Scientist: The site on ribosome-binding factor A from unclassified Candidatus Aminicenantes mixes greasy side chains with charges of both signs. How does a 76-residue minibinder cover the first while accommodating the second?

The target is: MESGRRPKRVANLIKEALGPILVREFQGGGSGLITVTRVEMTADLQTARVYLSFFGGVPEQEVFELIEQRTGYLRKCIASEVKLKYNPHLIFVRDPAPEYERRLDRLMEHLKDEDK

The starting binder is: MSKEELKEEGKWILKVADFYYKEYVLNNPEDKEKIRELAEEKDRLRKELEEELKNGNVSKEILKKFYKLIKELIRQ

Modelled complex:
């Protein structure tokens, strides 16, 4: 087993477990969809950086703050559903990538139109 | 696009390049030679953009150069 693959494998396990947990715990608040888009592990496997995106007109800041307030609880949920040697601490980050990609595409389309 | 719009897009696209560069490093920590190469290219484009901002004339060409860099960072 290659040492460089363990953080990515653990990240995928957490991503797969955490998605349903977030839907179960926060969907009933009228929040639209919450998606885990990426999980990044530190090399020592003690910290997971979890990227979240929000779809469907969700009040993103408010829901994000609720999730951050519940990191300890969410960590316990992961521990009960995924058997890991170390139960990592969770750091939640809003994923800007979908908006960056949309705005990049609009910008480049606009620049092409001006060249005509 | 007005001069003001191009300047704002320049500031924004630099922030996006920084985001995707950091993402690349996190996902590819062992690829030190590629990380150095990408850092040098990003720094070269940053300096070019900063000079254009100082002169008040952010070009469409620097925005297109950043776009190409960002697409390379994402495709990895």
């Amino acid at each position: 087993m290659e040492s460089g693959r363990r953080p990515k494998r653990v990240a995928n396990l957490i991503k797969e477990a955490l998605g349903p947990i977030l839907v179960r715990e926060f969907q009933g608040g009228g929040s639209g969809l919450i998606t885990v888009t990426r999980v990044e592990m530190t090399a020592d496997l003690q910290t997971a950086r979890v990227y979240l995106s929000f779809f469907g007109g969700v009040p993103e800041q408010e829901v994000f703050e609720l999730i951050e307030q519940r990191t300890g609880y969410l960590r316990k949920c992961i521990a009960s559903e995924v058997k890991l040697k170390y139960n990592p601490h969770l750091i939640f980050v809003r994923d800007p990538a979908p908006e960056y990609e949309r705005r990049l595409d609009r910008l480049m389309e606009h620049l092409k139109d001006e060249d005509k | 696009m007005s001069k003001e719009e191009l300047k704002e897009e320049g500031k924004w696209i630099l922030k996006v390049a920084d985001f995707y560069y950091k993402e690349y490093v996190l996902n590819n920590p062992e690829d030190k030679e590629k990380i150095r190469e990408l850092a040098e290219e990003k720094d070269r484009l940053r300096k070019e953009l900063e000079e254009e901002l100082k002169n008040g004339n952010v070009s469409k060409e620097i925005l297109k150069k950043f776009y190409k860099l960002i697409k390379e960072l994402i495709r990895q």

Colleague: It lays its first and third helices along a target helix bearing Y100, L104, L107 and L111, with charged groups around them. All structures and binding effects here come from computational prediction, not measurement. Each step is compared with the parent, the best design so far.

Scientist: Would you class the binder variant E9K, W12D, I74R as affinity-enhancing, affinity-reducing or neutral?

Colleague: Affinity-reducing, by prediction. Binder W12 covers the target's Y100, R103 and L104, whereas D12 only pairs with R103. K9 loses E9's salt bridge to that arginine, and R74 swaps packing on target E101 for a salt bridge. The new ion pairs apparently cannot replace the lost packing.

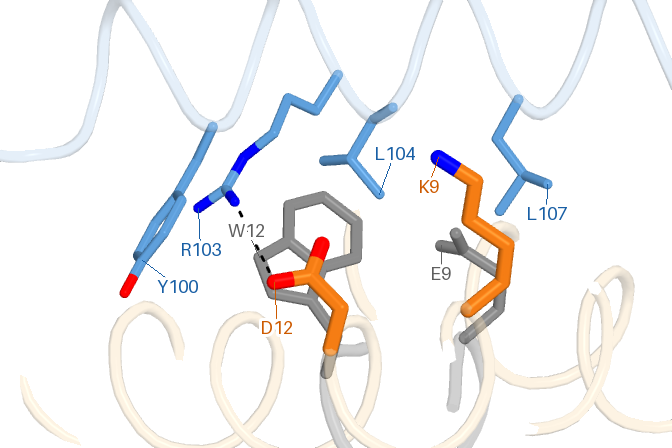
W12D and E9K near target Y100, R103, L104 and L107, with old side chains gray, new ones orange and target residues blue. Only one of the repeated predictions is pictured each time, with dashes for its possible hydrogen bonds; the text goes by what most predictions agree on, which may be fewer bonds.

Scientist: What do E23R and L69F do to affinity?

Colleague: They leave predicted affinity about unchanged, so the parent stays. In helix 1, E23 pairs with the target's R38 but sits near its E40. R23 pairs with target D95 but sits near R38, so each has an attraction and a repulsion. Position 69 makes no steady contact either way.

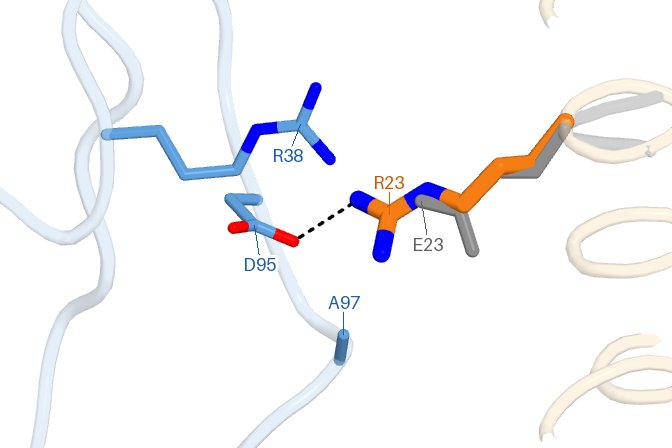
E23R near target R38, D95 and A97, with the old binder laid onto the new pose.

Scientist: Does the Y20L, Y67F variant bind more poorly than the parent, comparably or more strongly?

Colleague: Far more poorly, the prediction says, with no reliable placement on the target. In the parent, Y20 rests on the target's A97 and Y100, and Y67 on its L104 and M108. Leucine removes a ring while phenylalanine removes only a hydroxyl, so I suspect Y20L.

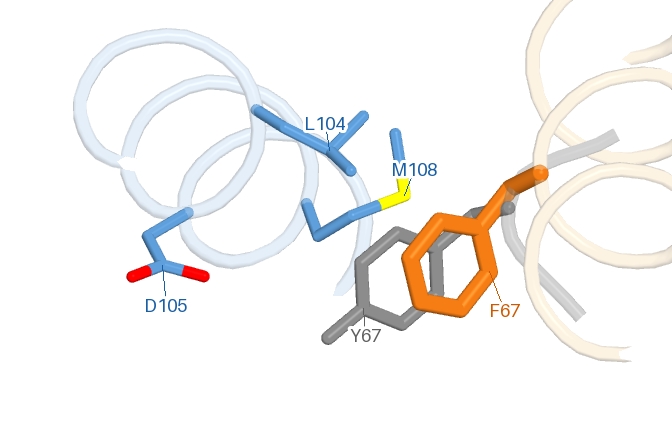
Y67F near target L104, D105 and M108.

Scientist: Do I13F, L26T and K71R help or hurt?

Colleague: Neither, in the model. The larger F13 reaches the target's L107 as well as L104. T26 loses a faint touch on target E40, and R71 only grazes E101 and D105, where K71 has a salt bridge to D105. Gains and losses may cancel.

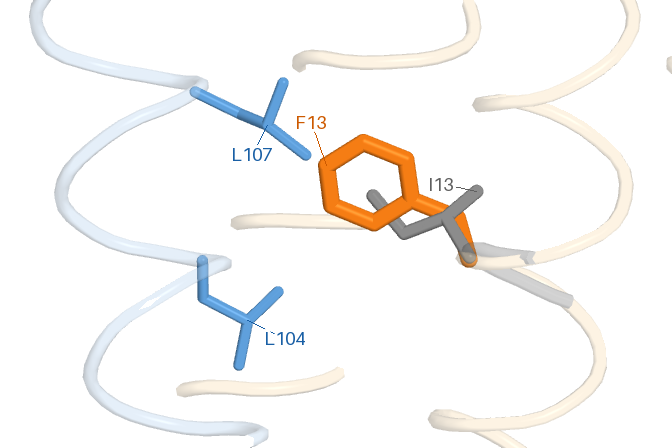
I13F near target L104 and L107, with the old binder laid onto the new pose.

Scientist: Would M1E with W12L make a stronger or weaker candidate?

Colleague: A much weaker one, by prediction, without a dependable pose. The parent's M1 lies against the target's L107, H110 and E114, so glutamate would bring a charge to a leucine and another acid. Leucine at 12 offers less surface than tryptophan. Either could be responsible.

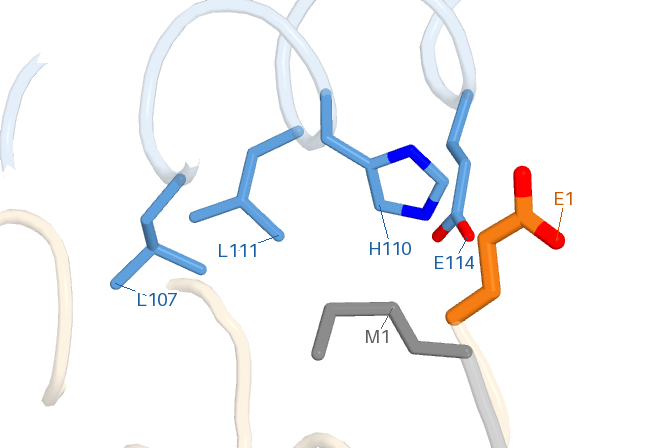
M1E near target L107, H110, L111 and E114, with the variant laid onto the earlier design's pose.

Scientist: Is binding lower or higher after M1N and E23Y?

Colleague: Lower, as computed. N1 loses methionine's packing and its backbone hydrogen bond to target E114. Y23 leans on the target's R38 but gives up the salt bridge. A long nonpolar side chain may suit position 1, though both substitutions remove something.

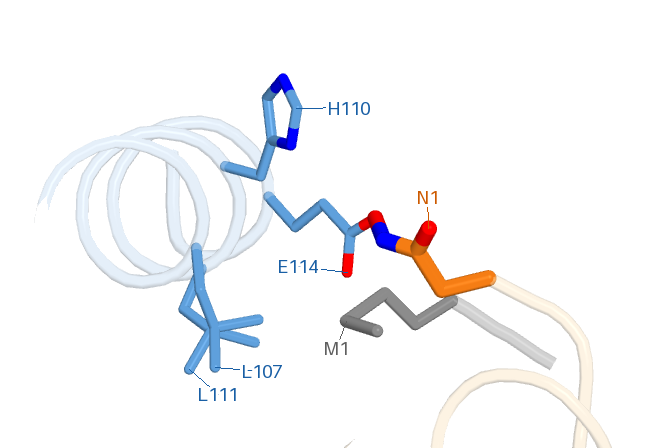
M1N near target L107, H110, L111 and E114.

Scientist: How would you classify K15N, E23A and Y67F together?

Colleague: Neutral for predicted affinity. F67 still covers the target's L104 and M108. N15 loses a glancing contact with target Y100, and the salt bridges from binder positions 23 and 71 disappear. Those bridges and the hydroxyl at 67 look dispensable, which strengthens my suspicion of Y20L.

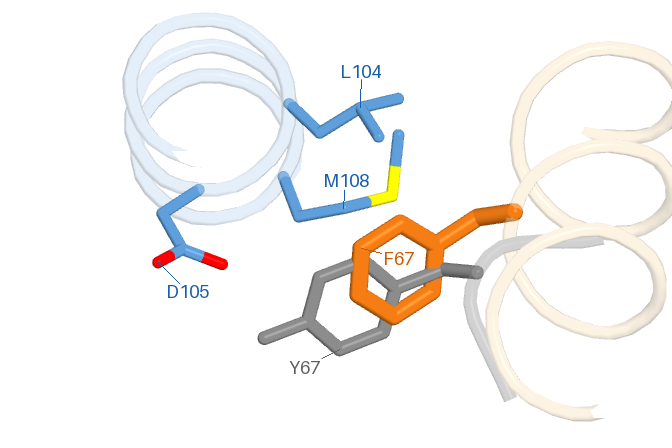
Y67F beside target L104, D105 and M108.

Scientist: Tell me what W12H, E23Q and K64L do to affinity.

Colleague: They lower predicted affinity sharply, and the pose becomes uncertain. Histidine is smaller and more polar than the tryptophan that spans the target's Y100, R103 and L104. Leucine cannot make K64's salt bridge to target D115. Since alanine is tolerated at 23, Q23 seems the least likely cause.

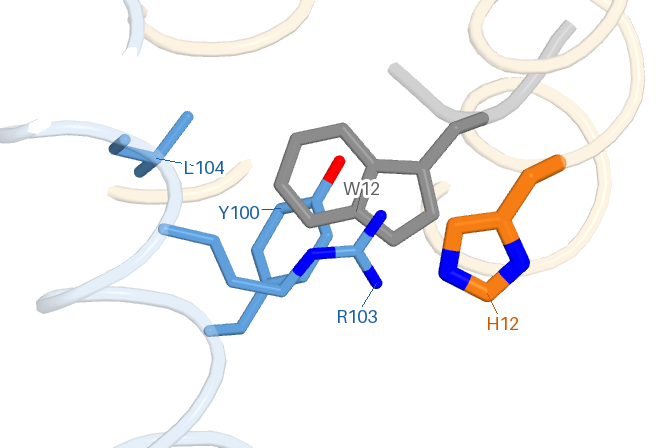
W12H near target Y100, R103 and L104.

Scientist: With V16L, F19Y and K64Y, is binding poorer than the parent's, similar or stronger?

Colleague: Poorer, according to the model. L16 adds the target's L104 to its contact with Y100, but Y19 keeps only P96 and Y100, losing A97. Y64 moves from target L111 and D115 to M108, while binder K60 picks up D115. The contacts don't single out a cause.

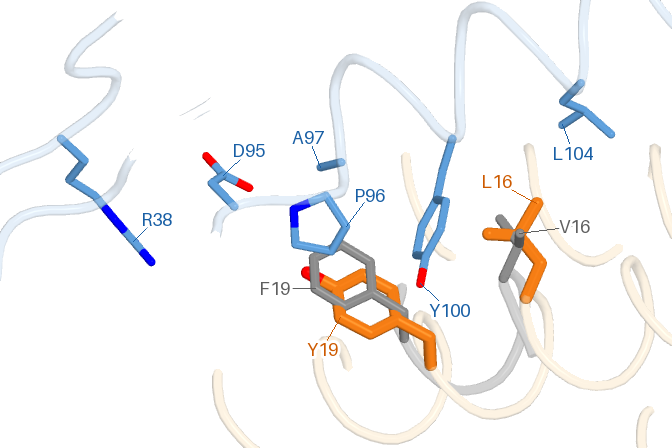
F19Y and V16L near target P96, A97, Y100 and L104.

Scientist: Do I13S and Y67I help or hurt?

Colleague: The prediction says neither. S13 leaves the target's L104 and just brushes L107, while I67 shifts from L104 to L107 and keeps M108. Binder F19 gains packing on target R38, and K71 trades its salt bridge for packing on M108. This part of the interface seems able to rearrange.

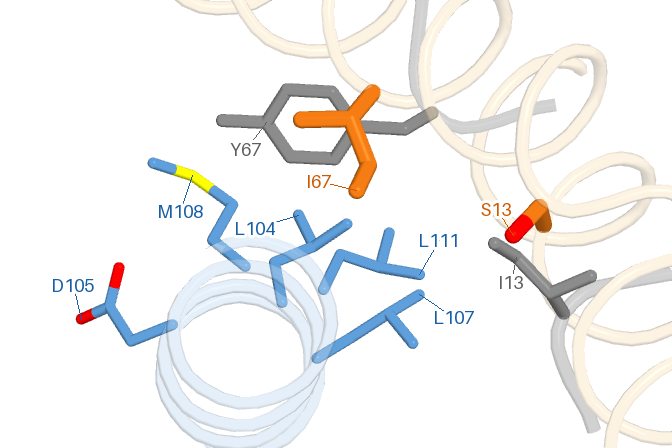
Y67I and I13S near target L104, L107 and M108.

Scientist: Would K11I, L26F and N27D give a stronger or weaker candidate?

Colleague: A much stronger one, the prediction suggests, and it becomes the parent. L26 scarcely reaches the target's E40, but F26 packs against its P7, K8, A11, E40 and M41. D27, unlike N27, forms a salt bridge with target R38 and a backbone hydrogen bond to K8. Binder position 11 has no steady contact before or after. The ring and acid probably supply a second foothold, though they arrive together.

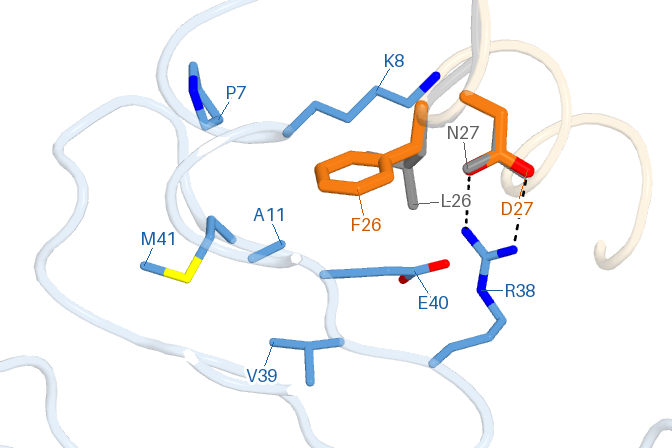
L26F and N27D near target P7, K8, A11, R38, E40 and M41, with the old binder laid onto the new pose.

Scientist: Is binding lower or higher after K15R and F19Q?

Colleague: Much lower, by prediction. F19 sits on the target's P96 and Y100, while polar Q19 holds neither. R15 loses a marginal touch on Y100, and binder F26 slips off target P7 and K8. As N15 is tolerated earlier, the missing ring is the likelier cause.

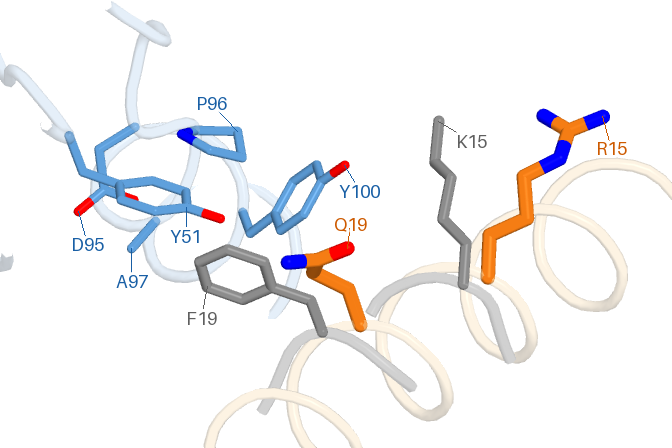
F19Q and K15R near target P96, A97 and Y100.

Scientist: Are W12F, E23R and D27N together enhancing, reducing or neutral?

Colleague: Strongly affinity-reducing, in the model. F12 reaches the same target residues as tryptophan, with a smaller ring. N27 loses the salt bridge to target R38 and the hydrogen bond to K8, and R23 puts a positive charge beside R38. Leaving that arginine without an acidic partner may be costly, but W12F could contribute.

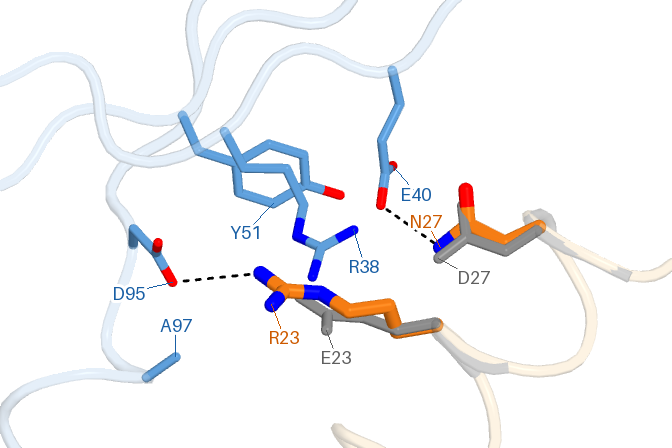
E23R and D27N near target R38, E40 and D95, with the old binder laid onto the new pose.

Scientist: What do F19L, K22H and D27Q do to affinity?

Colleague: They lower it greatly, as predicted for this variant. L19 keeps the target's Y100 but loses P96, and Q27 merely skims R38 and E40. Position 22 has no steady contact either way. Binder Y20 also leaves Y100, and F26 leaves P7 and K8, so both footholds seem to loosen.

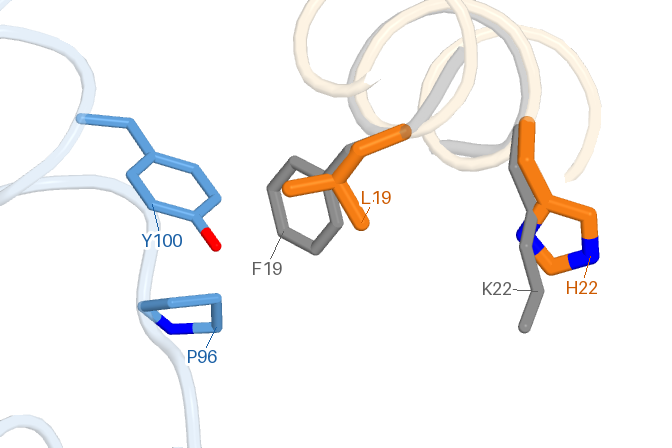
F19L and K22H with target P96 and Y100, the old binder laid onto the new pose.

Scientist: Does the F26E, D27N, P29S variant bind more poorly than the parent, comparably or more strongly?

Colleague: More poorly, by prediction. E26 takes over D27's links to the target's K8 and R38, N27 loses contact, and S29, in a loop, adds a hydrogen bond to K8. The ring's packing and E23's salt bridge are gone, however, and the relocated polar contacts appear not to compensate.

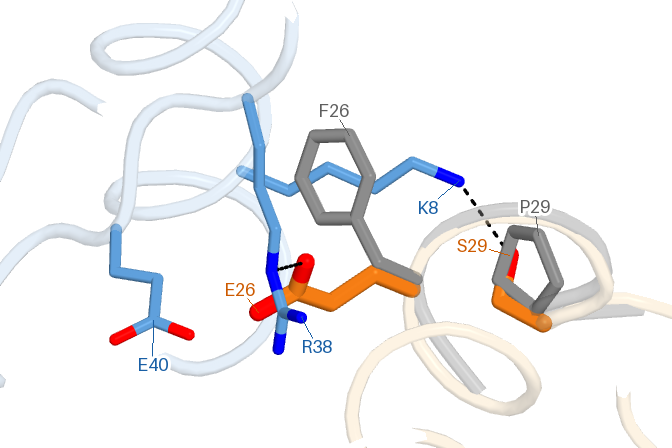
F26E and P29S near target K8, R38 and E40, with the old binder laid onto the new pose.

Scientist: Do E9A, F26A and K64R help or hurt?

Colleague: They hurt predicted binding. A26 no longer reaches the target, and binder D27 loses its hydrogen bond to K8. A9 gives up the salt bridge to target R103, while R64 keeps D115 but leaves L111. This fits a useful ring at 26 without isolating its effect.

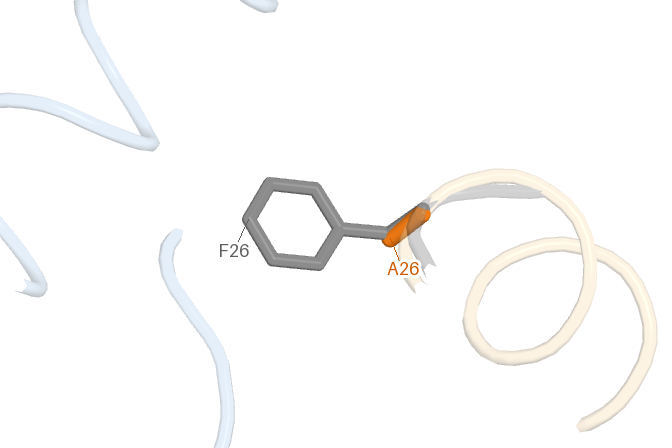
F26A, with the old binder laid onto the new pose and no target residue close enough to draw.

Scientist: Would K7R with E23R be a stronger or weaker candidate?

Colleague: Stronger, the model suggests, and it becomes the parent. R23 still packs on the target's R38, despite their like charges, and forms a salt bridge with D95. Binder F19 and Y20 regain target A97, with Y20 hydrogen-bonding to its backbone, although F26 leaves P7, K8 and A11. Binder position 7 makes no steady contact. Unlike the earlier R23 variants, this one has D27 to pair with R38, which may explain the difference, though K7R could also matter.

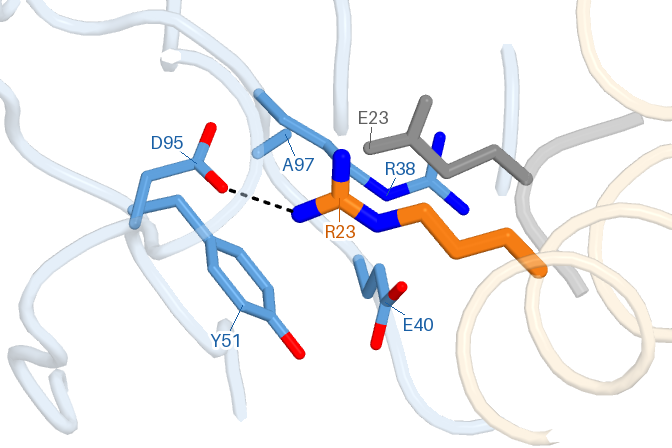
E23R near target R38, E40, D95 and A97.

Scientist: Is binding lower or higher after I13F, Y20I and I74K?

Colleague: Far lower, as computed, and no trustworthy pose emerges. The parent's Y20 packs on the target's A97 and Y100 and hydrogen-bonds to A97's backbone and E101. Isoleucine has neither its ring nor its hydroxyl. F13, at the position facing target L104, is tolerated earlier, so I suspect Y20I, although K74 also replaces a nonpolar contact with E101.

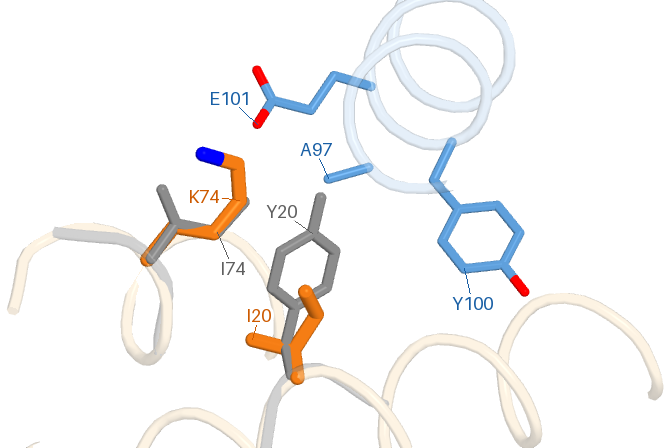
Y20I and I74K near target A97, Y100 and E101, with the variant laid onto the earlier design's pose.

Scientist: Which design is best overall?

Colleague: The one carrying K7R, K11I, E23R, L26F and N27D. It is predicted to bind far better than the start, with a confidently modelled interface.

Its sequence is: MSKEELREEGIWILKVADFYYKRYVFDNPEDKEKIRELAEEKDRLRKELEEELKNGNVSKEILKKFYKLIKELIRQ

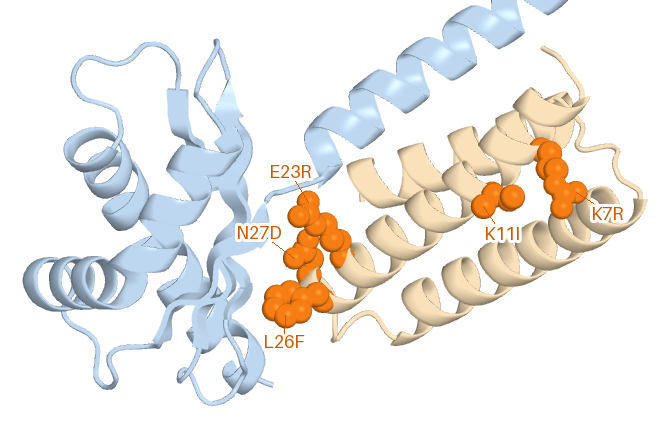
The final complex, with the target pale blue, the binder pale orange and side chains that differ from the start as orange spheres.

Scientist: So what does this target want from a binder?

Colleague: The predictions favor aromatic rings at binder positions 12, 19 and 20, specifically tryptophan, phenylalanine and tyrosine, covering the target from P96 to L104. They also favor phenylalanine at 26 against target E40, aspartate at 27 for R38 and K8, and, alongside that acid, arginine at 23 reaching D95. Binder M1, E9, K64 and I74 seem worth keeping, while 13, 67 and 71 are more forgiving. Because the substitutions come in groups, these preferences are inferences. The predictions argue against shrinking the key rings, trading their packing for polar contacts, or neutralizing the acid at 27.